The target is an Fe2+ transport protein: MVVPLLSLLPGERGIVVDLRGGPNFRSRLYAMGLAPGAVVRVLENYPRGPLIVEVGGTRIALGKGMAARVFVRKL

The starting binder is a nanobody, numbered sequentially along its chain: QWQLVESGGGLVQAGGSLRLSCTASGFTVGSNVMGWYRQTAGNEREWVAFIYEDGSTFYADSVKGRFTISRDNAKNTVYLQMNSLKPEDTAVYYCATYPYDDDDDAQYWGQGTPVTVSS

Co-folded model of the target and the binder:
Amino acid sequence: MVVPLLSLLPGERGIVVDLRGGPNFRSRLYAMGLAPGAVVRVLENYPRGPLIVEVGGTRIALGKGMAARVFVRKL
Amino acid sequence: QWQLVESGGGLVQAGGSLRLSCTASGFTVGSNVMGWYRQTAGNEREWVAFIYEDGSTFYADSVKGRFTISRDNAKNTVYLQMNSLKPEDTAVYYCATYPYDDDDDAQYWGQGTPVTVSS
């Protein structure tokens, strides 16, 4: 099942399958380790503030505008 | 400035239907991801549904097959059609948007519209 990354609850994981944006958007996500095939675990998803995730053992803060445009296969 | 105003909440019997509206000003709903969230007392806000610029839609598992998100670009309004309502759908429902560009990570929320589903 493919869902937006922003829809995942804390503790849930997904595999990145699509990044819906232009070349700049995709390049920024790639630099963060969020390329197709990457495993992402949500750590914090409060109503306000960024989405906090773990990718490759590293914690990153992802703006919710960006997170809404990252699509994952929920694990 | 960017504003979202929800309406259409109220009291409804279990099994009933209700349509919520979210009217935007300051921006165009068709050019942004629009979403519905809900919050019950003592709990975190829970995602319900998204509608994207291209018209694609996504739903939380708890509402799939019962709720439908849609929009009317002429009225600059997003809707949440809620069918087969259950008491556990009782919540304050919020409309939200998360605009993105290279320099902006803003979040916009409405004030909420309360929905009570009686058994």
């Amino acid at each position: 099942m493919v869902v937006p990354l922003l829809s995942l609850l804390p503790g849930e994981r997904g595999i990145v399958v699509d990044l819906r944006g232009g070349p700049n958007f995709r390049s920024r996500l790639y630099a963060m380790g969020l390329a197709p095939g990457a495993v992402v675990r949500v750590l914090e998803n409060y109503p306000r503030g960024p989405l906090i995730v773990e990718v490759g053992g590293t914690r990153i803060a992802l703006g919710k505008g960006m997170a809404a445009r990252v699509f994952v296969r929920k694990l | 400035q960017w504003q979202l105003v929800e309406s259409g909440g109220g009291l409804v019997q279990a099994g009933g239907s209700l349509r919520l509206s979210c009217t935007a000003s300051g921006f165009t709903v068709g050019s942004n991801v629009m979403g519905w969230y809900r919050q019950t007392a003592g709990n975190e806000r829970e995602w319900v549904a998204f509608i994207y610029e291209d018209g694609s839609t996504f739903y939380a598992d708890s509402v799939k097959g019962r709720f439908t998100i849609s929009r009317d670009n002429a009225k600059n309004t997003v809707y949440l059609q809620m069918n087969s309502l259950k008491p556990e759908d009782t919540a304050v429902y919020y409309c939200a948007t998360y605009p993105y560009d290279d320099d902006d990570d803003a979040q916009y929320w409405g004030q909420g519209t309360p929905v009570t589903v009686s058994s």

All structures and binding effects here are computed rather than measured, so they may be mistaken.

Round one gives the binder asparagine in place of Tyr52 and threonine in place of Tyr98, which probably leaves it binding far less tightly. In CDR2, Tyr52 rests against the target's Pro4, Ala68 and Phe71 and hydrogen-bonds to the Ala68 backbone. In CDR3, Tyr98 covers target Leu6 and Lys64. The variant cannot be placed reliably, perhaps because small polar groups leave these surfaces uncovered. The starting design remains the reference, the best so far, on which each round builds.

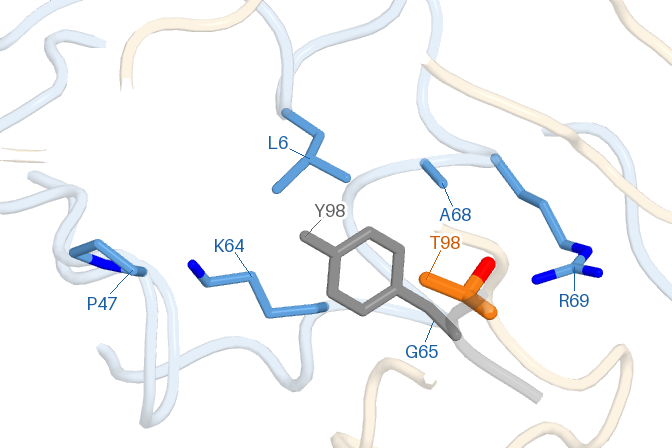
Threonine in place of Tyr98 near target Leu6 and Lys64, with the old side chain gray, the new one orange and target residues blue. Dashes in these pictures mark polar contacts in a single prediction; the description keeps to bonds found in a majority of the models.

Per the model, aspartate in place of Glu53, arginine in place of Phe58, glutamine in place of Tyr98 and leucine in place of Asp105 probably impair recognition. Position 53 keeps its salt bridge to target Arg69. Arg58 gains one to target Asp18 but sits near the like-charged Arg20. The binder shifts, losing hydrogen bonds from position 105 to the target's Lys64 backbone and from Tyr100 to target Arg28.

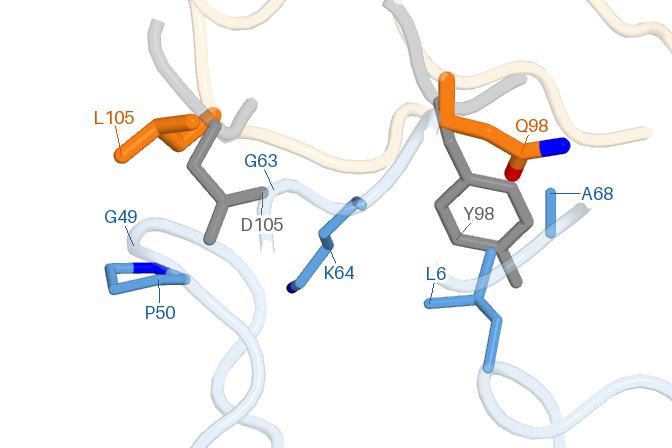
Leucine in place of Asp105 and glutamine in place of Tyr98 near target Leu6, Gly49 and Lys64, with the old binder overlaid on the new pose.

The predicted change in binding for tyrosine in place of Phe58 and asparagine in place of Asp101: essentially none. Tyr58 preserves the ring's contacts with target Pro4 and Phe71 and adds a hydrogen bond to Arg20, while binder position 101 hardly engages either way. Neither mutation is kept.

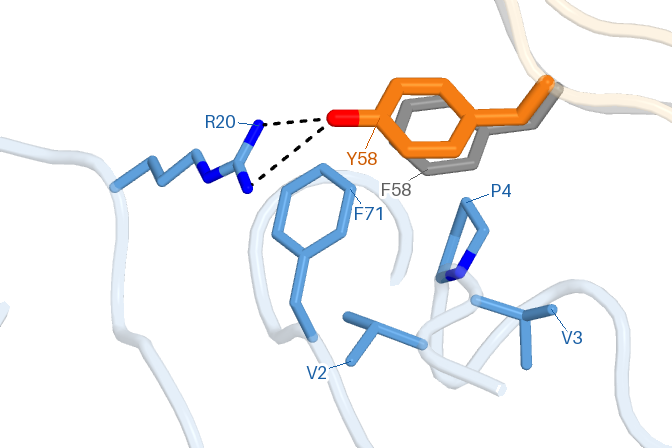
Tyrosine in place of Phe58, beside target Pro4, Arg20 and Phe71.

For alanine in place of Val33 and methionine in place of Tyr52, predicted binding is much lower. No dependable complex emerges. Val33, in CDR1, only grazes target Ala68 and Arg69, so the likelier cost is losing Tyr52's ring and hydroxyl.

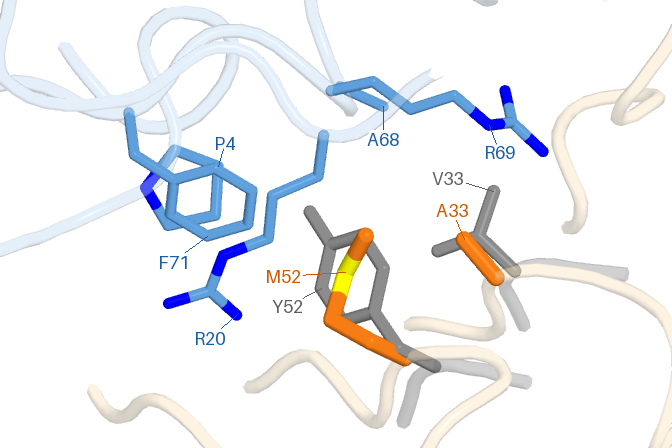
Methionine in place of Tyr52 and alanine in place of Val33, near target Ala68, Arg69 and Phe71.

So here's the deal with tryptophan in place of Val33, threonine in place of Tyr52, phenylalanine in place of Tyr98 and phenylalanine in place of Asp105: expected binding is far worse. The side chains that hydrogen-bond to the target backbone at Ala68 and Lys64 are both gone, though the structure is too uncertain to assign blame.

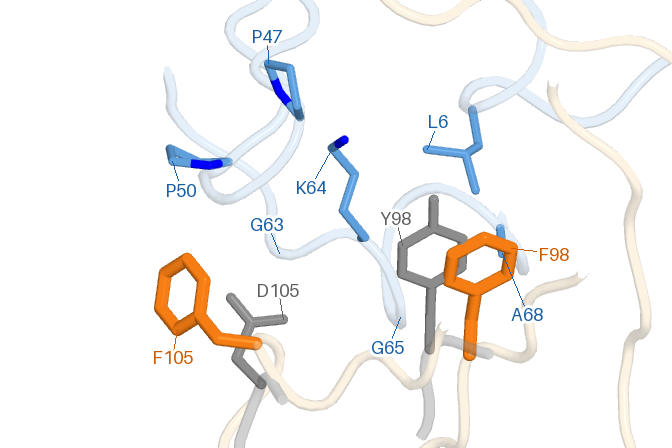
Phenylalanines in place of Asp105 and Tyr98, near target Leu6, Gly63 and Lys64.

Glycine in place of Pro99 and alanine in place of Gln107 probably leave the binder holding on more tightly. Gln107's contacts with target Arg48 and Gly49 give way to a light touch on Pro47 and Lys64. The binder's framework Glu44 reaches target Pro10, but Tyr98 and Tyr100 each lose a hydrogen bond to the target. These contacts don't readily explain the gain; glycine may let CDR3 settle more comfortably. This becomes the reference.

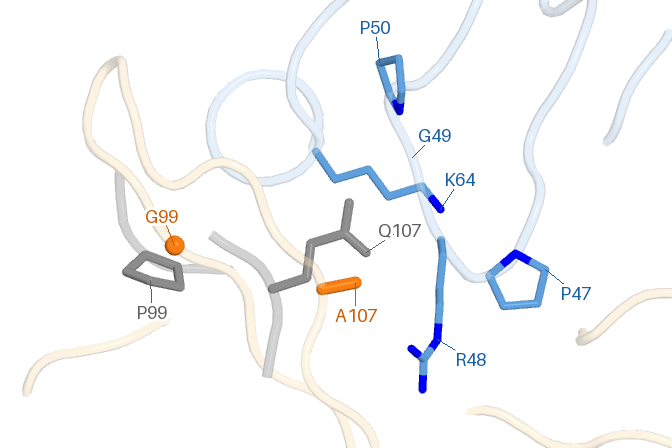
Alanine in place of Gln107 and glycine in place of Pro99, with target Pro47, Arg48 and Lys64.

Per the model, alanine in place of Val33, leucine in place of Glu53, glycine in place of Phe58 and phenylalanine in place of Tyr100 probably impair recognition severely. The variant finds no convincing fit, plausibly because leucine cannot form a salt bridge with target Arg69 and glycine cannot cover Pro4 and Phe71.

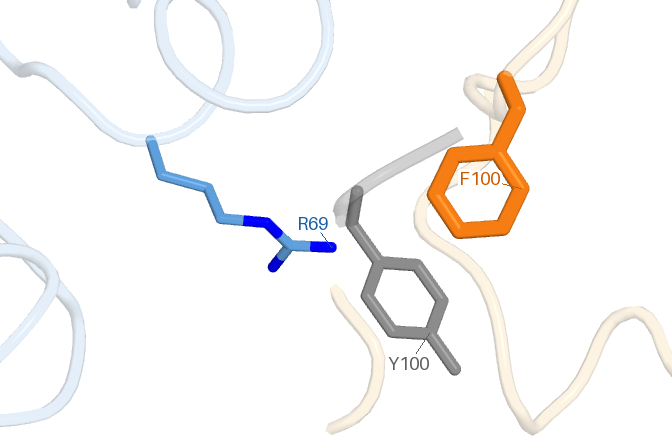
Phenylalanine in place of Tyr100 beside target Arg69, overlaid on the earlier pose.

The computed change in binding for tyrosine in place of Phe58, isoleucine in place of Tyr98, threonine in place of Asp101 and glycine in place of Ala106: an increase. Ile98 still meets target Leu6 and Lys64, suggesting that a compact hydrophobic group suffices there. Tyr58 stays against target Phe71, Thr101 brushes target Gly65, and Ala107 now leans on target Lys64. Gly106 makes no lasting contact. No single mutation can claim the credit, and all four join the reference.

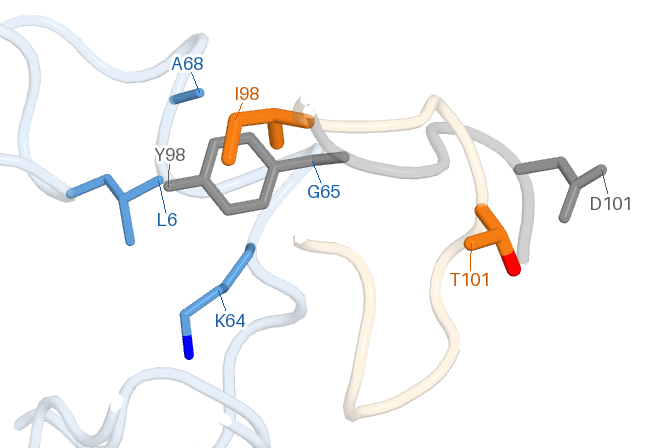
Isoleucine in place of Tyr98 and threonine in place of Asp101, near target Leu6, Lys64 and Gly65.

For glutamate in place of Tyr52 and glutamine in place of Asp105, modelled binding is much lower, with no trustworthy placement. In this reference Asp105 only skims target Gly49, whereas Tyr52 lies against target Arg20, Ala68 and Phe71. A charge probably suits the latter two poorly.

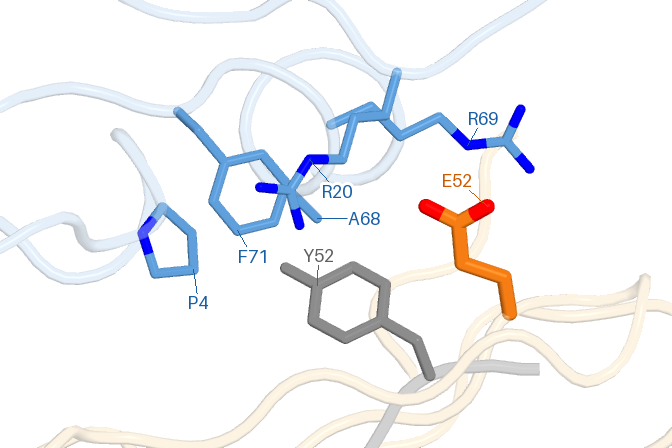
Glutamate in place of Tyr52, near target Arg20, Ala68 and Phe71.

Here's the deal with serine in place of Tyr52 and tryptophan in place of Tyr59: the variant is predicted to bind far worse. Its position is unresolved. Tyr59 makes only glancing contact with target Met1 and Val3, so suspicion falls on serine, whose hydroxyl lacks tyrosine's reach.

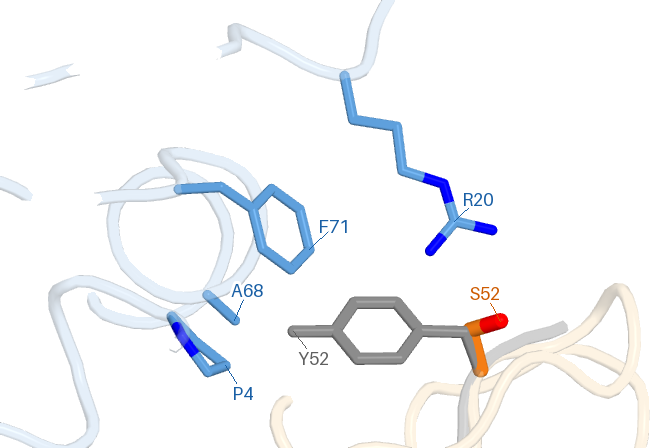
Serine in place of Tyr52 near target Ala68 and Phe71, overlaid on the earlier pose.

Glutamine in place of Tyr52 and tryptophan in place of Asp105 probably leave the binder holding on far less tightly. Glutamine can hydrogen-bond but offers target Phe71 no ring, and tryptophan may crowd CDR3. Without a reliable structure, both explanations are guesses.

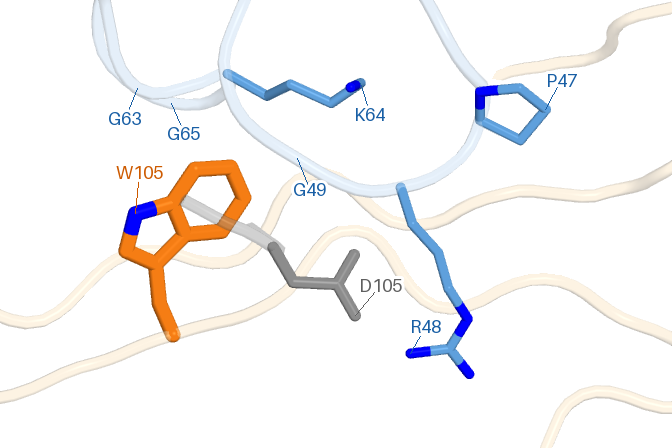
Tryptophan in place of Asp105 near target Gly49 and Lys64, overlaid on the earlier pose.

Per the model, phenylalanine in place of Tyr52 and glutamate in place of Ile98 probably damage recognition badly. No clear arrangement emerges. Phenylalanine keeps the ring but cannot hydrogen-bond to target Ala68, while glutamate would bring a charge up against the target's greasy Leu6.

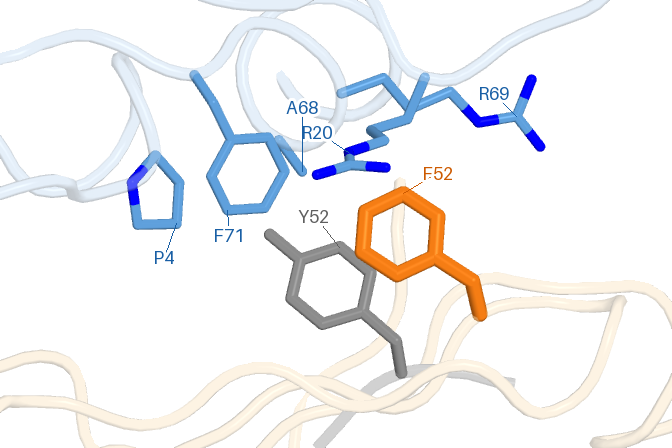
Phenylalanine in place of Tyr52, near target Ala68 and Phe71.

The predicted change in binding for tyrosine in place of Ile98, aspartate in place of Thr101, alanine in place of Gly106 and aspartate in place of Ala107: a large decrease. Yet Asp107 gains a salt bridge to target Lys64 and a hydrogen bond to the Gly49 backbone, so the contacts don't explain it. Undoing three retained mutations may be costly, as may stripping water from the aspartate.

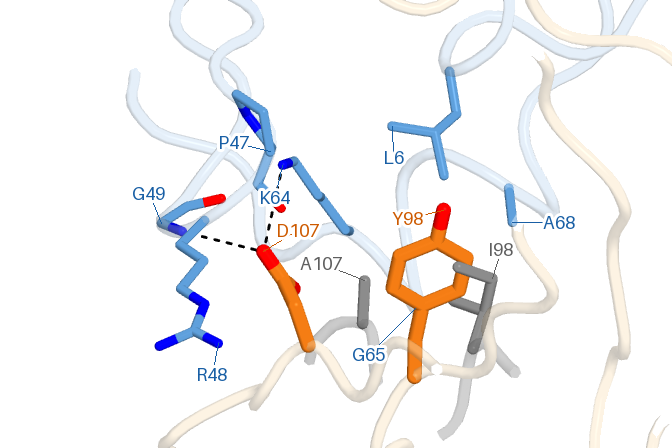
Tyrosine in place of Ile98 and aspartate in place of Ala107, near target Leu6, Gly49 and Lys64.

For tryptophan in place of Val33, serine in place of Glu53, histidine in place of Ile98 and phenylalanine in place of Asp105, expected binding is much lower. The new contacts are uncertain, but target Arg69 loses its acidic partner and Leu6 would face a more polar neighbor.

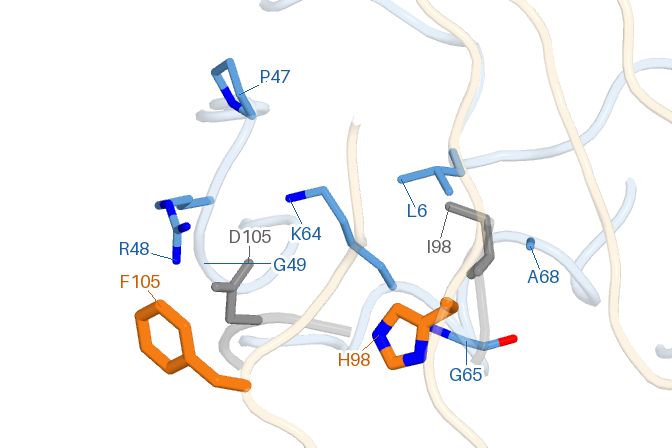
Histidine in place of Ile98 and phenylalanine in place of Asp105 near target Leu6 and Lys64, overlaid on the earlier pose.

So here's the deal with serine in place of Gly30, glycine in place of Asp54, isoleucine in place of Tyr100 and aspartate in place of Ala107: computed binding is far worse. The model settles on no firm placement. Losing Asp54's salt bridge to target Arg20, or Tyr100's ring against target Arg69, could contribute.

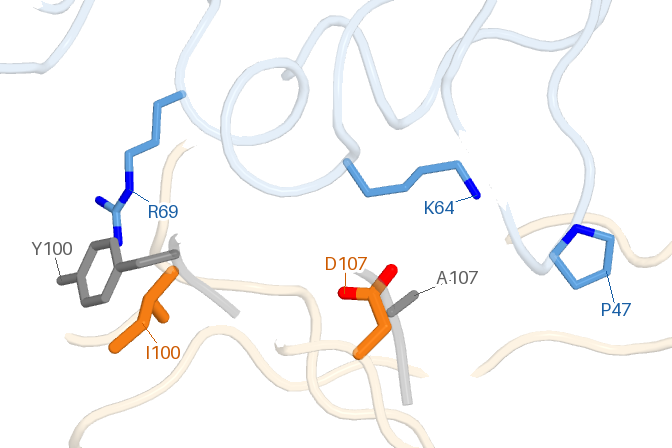
Aspartate in place of Ala107 and isoleucine in place of Tyr100, with target Pro47, Lys64 and Arg69.

Isoleucine in place of Val33 and leucine in place of Gly99 probably tighten the binder's predicted grip. One carbon larger, Ile33 presses against target Arg69, which valine only grazed. Leu99 merely brushes target Gly65, so glycine's flexibility appears dispensable. Neighboring Tyr100 regains target Gly65, Met66 and its hydrogen bond to Arg28, although the binder's Ser56 and Asp102 lose polar links to the target. Both mutations enter the reference.

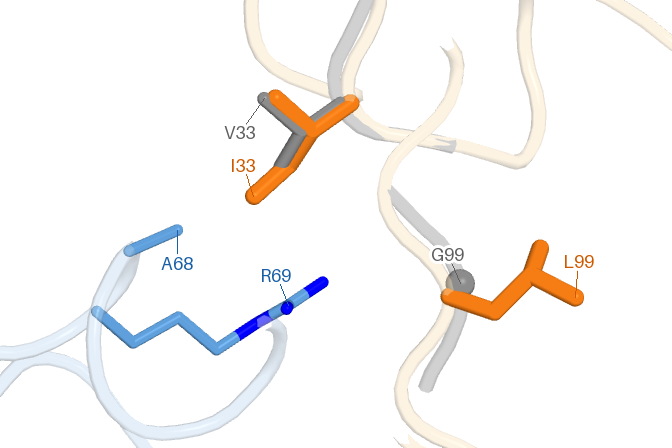
Isoleucine in place of Val33 and leucine in place of Gly99, near target Ala68 and Arg69.

Per the model, tryptophan in place of Ile33, valine in place of Phe50, methionine in place of Tyr52 and isoleucine in place of Glu53 probably impair recognition sharply. No credible complex results, perhaps because CDR2 loses both its rings against target Pro4, Leu6 and Phe71 and its salt bridge to Arg69.

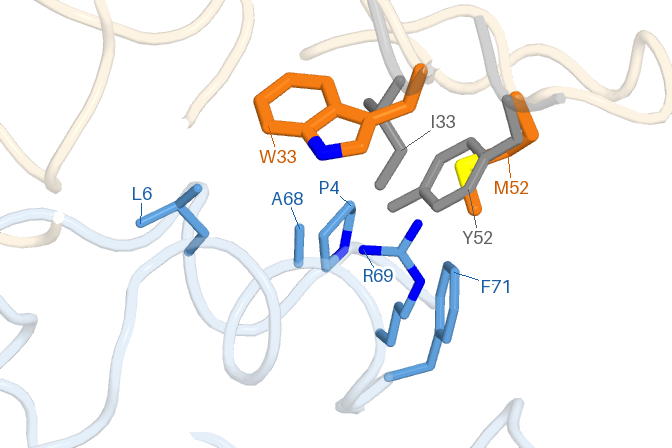
Methionine in place of Tyr52 and tryptophan in place of Ile33 near target Arg69 and Phe71, overlaid on the earlier pose.

The modelled change in binding for phenylalanine in place of Tyr52 and tryptophan in place of Tyr100: a large decrease. Phe52 trades the target's Ala68 hydrogen bond and Phe71 contact for packing against Arg69. Trp100 keeps target Gly65 and Met66 but loses Phe25, Arg69 and the Arg28 hydrogen bond. An aromatic ring alone seems insufficient at one or both positions.

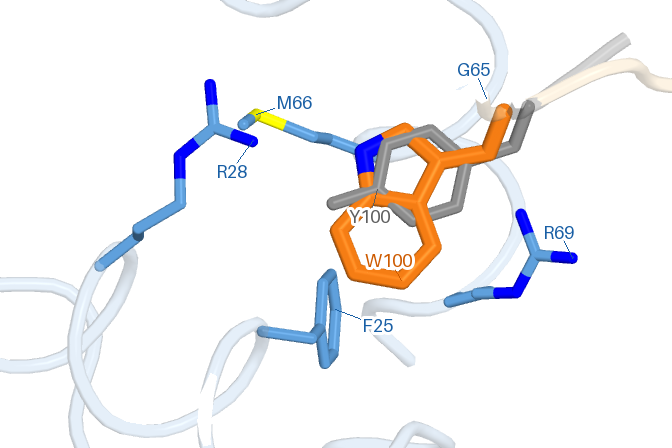
Tryptophan in place of Tyr100, near target Phe25, Arg28 and Met66.

The best design comes from round sixteen and is predicted to bind far better than the start. It carries Ile33, Tyr58, Ile98, Leu99, Thr101, Gly106 and Ala107: QWQLVESGGGLVQAGGSLRLSCTASGFTVGSNIMGWYRQTAGNEREWVAFIYEDGSTYYADSVKGRFTISRDNAKNTVYLQMNSLKPEDTAVYYCATILYTDDDDGAYWGQGTPVTVSS

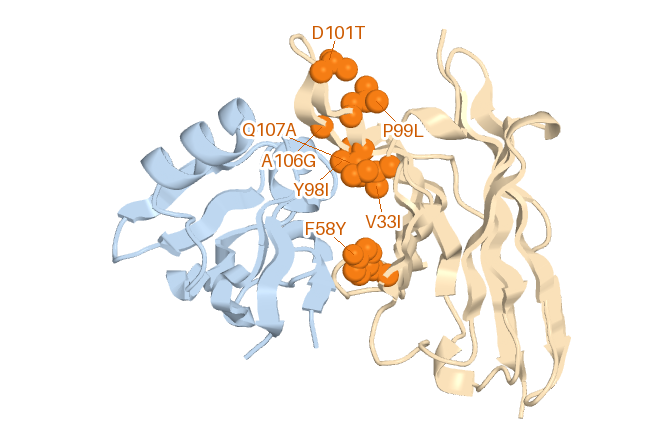
The final complex, with the target pale blue, the binder pale orange and side chains that differ from the start as orange spheres.

The predictions favor an aromatic CDR2 over the target's Pro4, Leu6 and Phe71, supplied by Phe50, Tyr52 and Tyr58. Tyr52 also hydrogen-bonds to the target's Ala68 backbone, and every variant replacing it fares far worse, though none changes it alone. Around target Arg69, they favor an acid at binder position 53, a medium-sized hydrophobic group at 33 and tyrosine at 100.

Near target Lys64, the preferred binder has a compact hydrophobic Ile98, a small Ala107 and an Asp105 that hydrogen-bonds to the target backbone, while its framework Arg45 and Trp109 hold target Pro47. The predictions disfavor combinations that put tryptophan at 33, an acid at 98 or 107, or a bulky hydrophobic group at 105, and an extra salt bridge is no guarantee of improvement.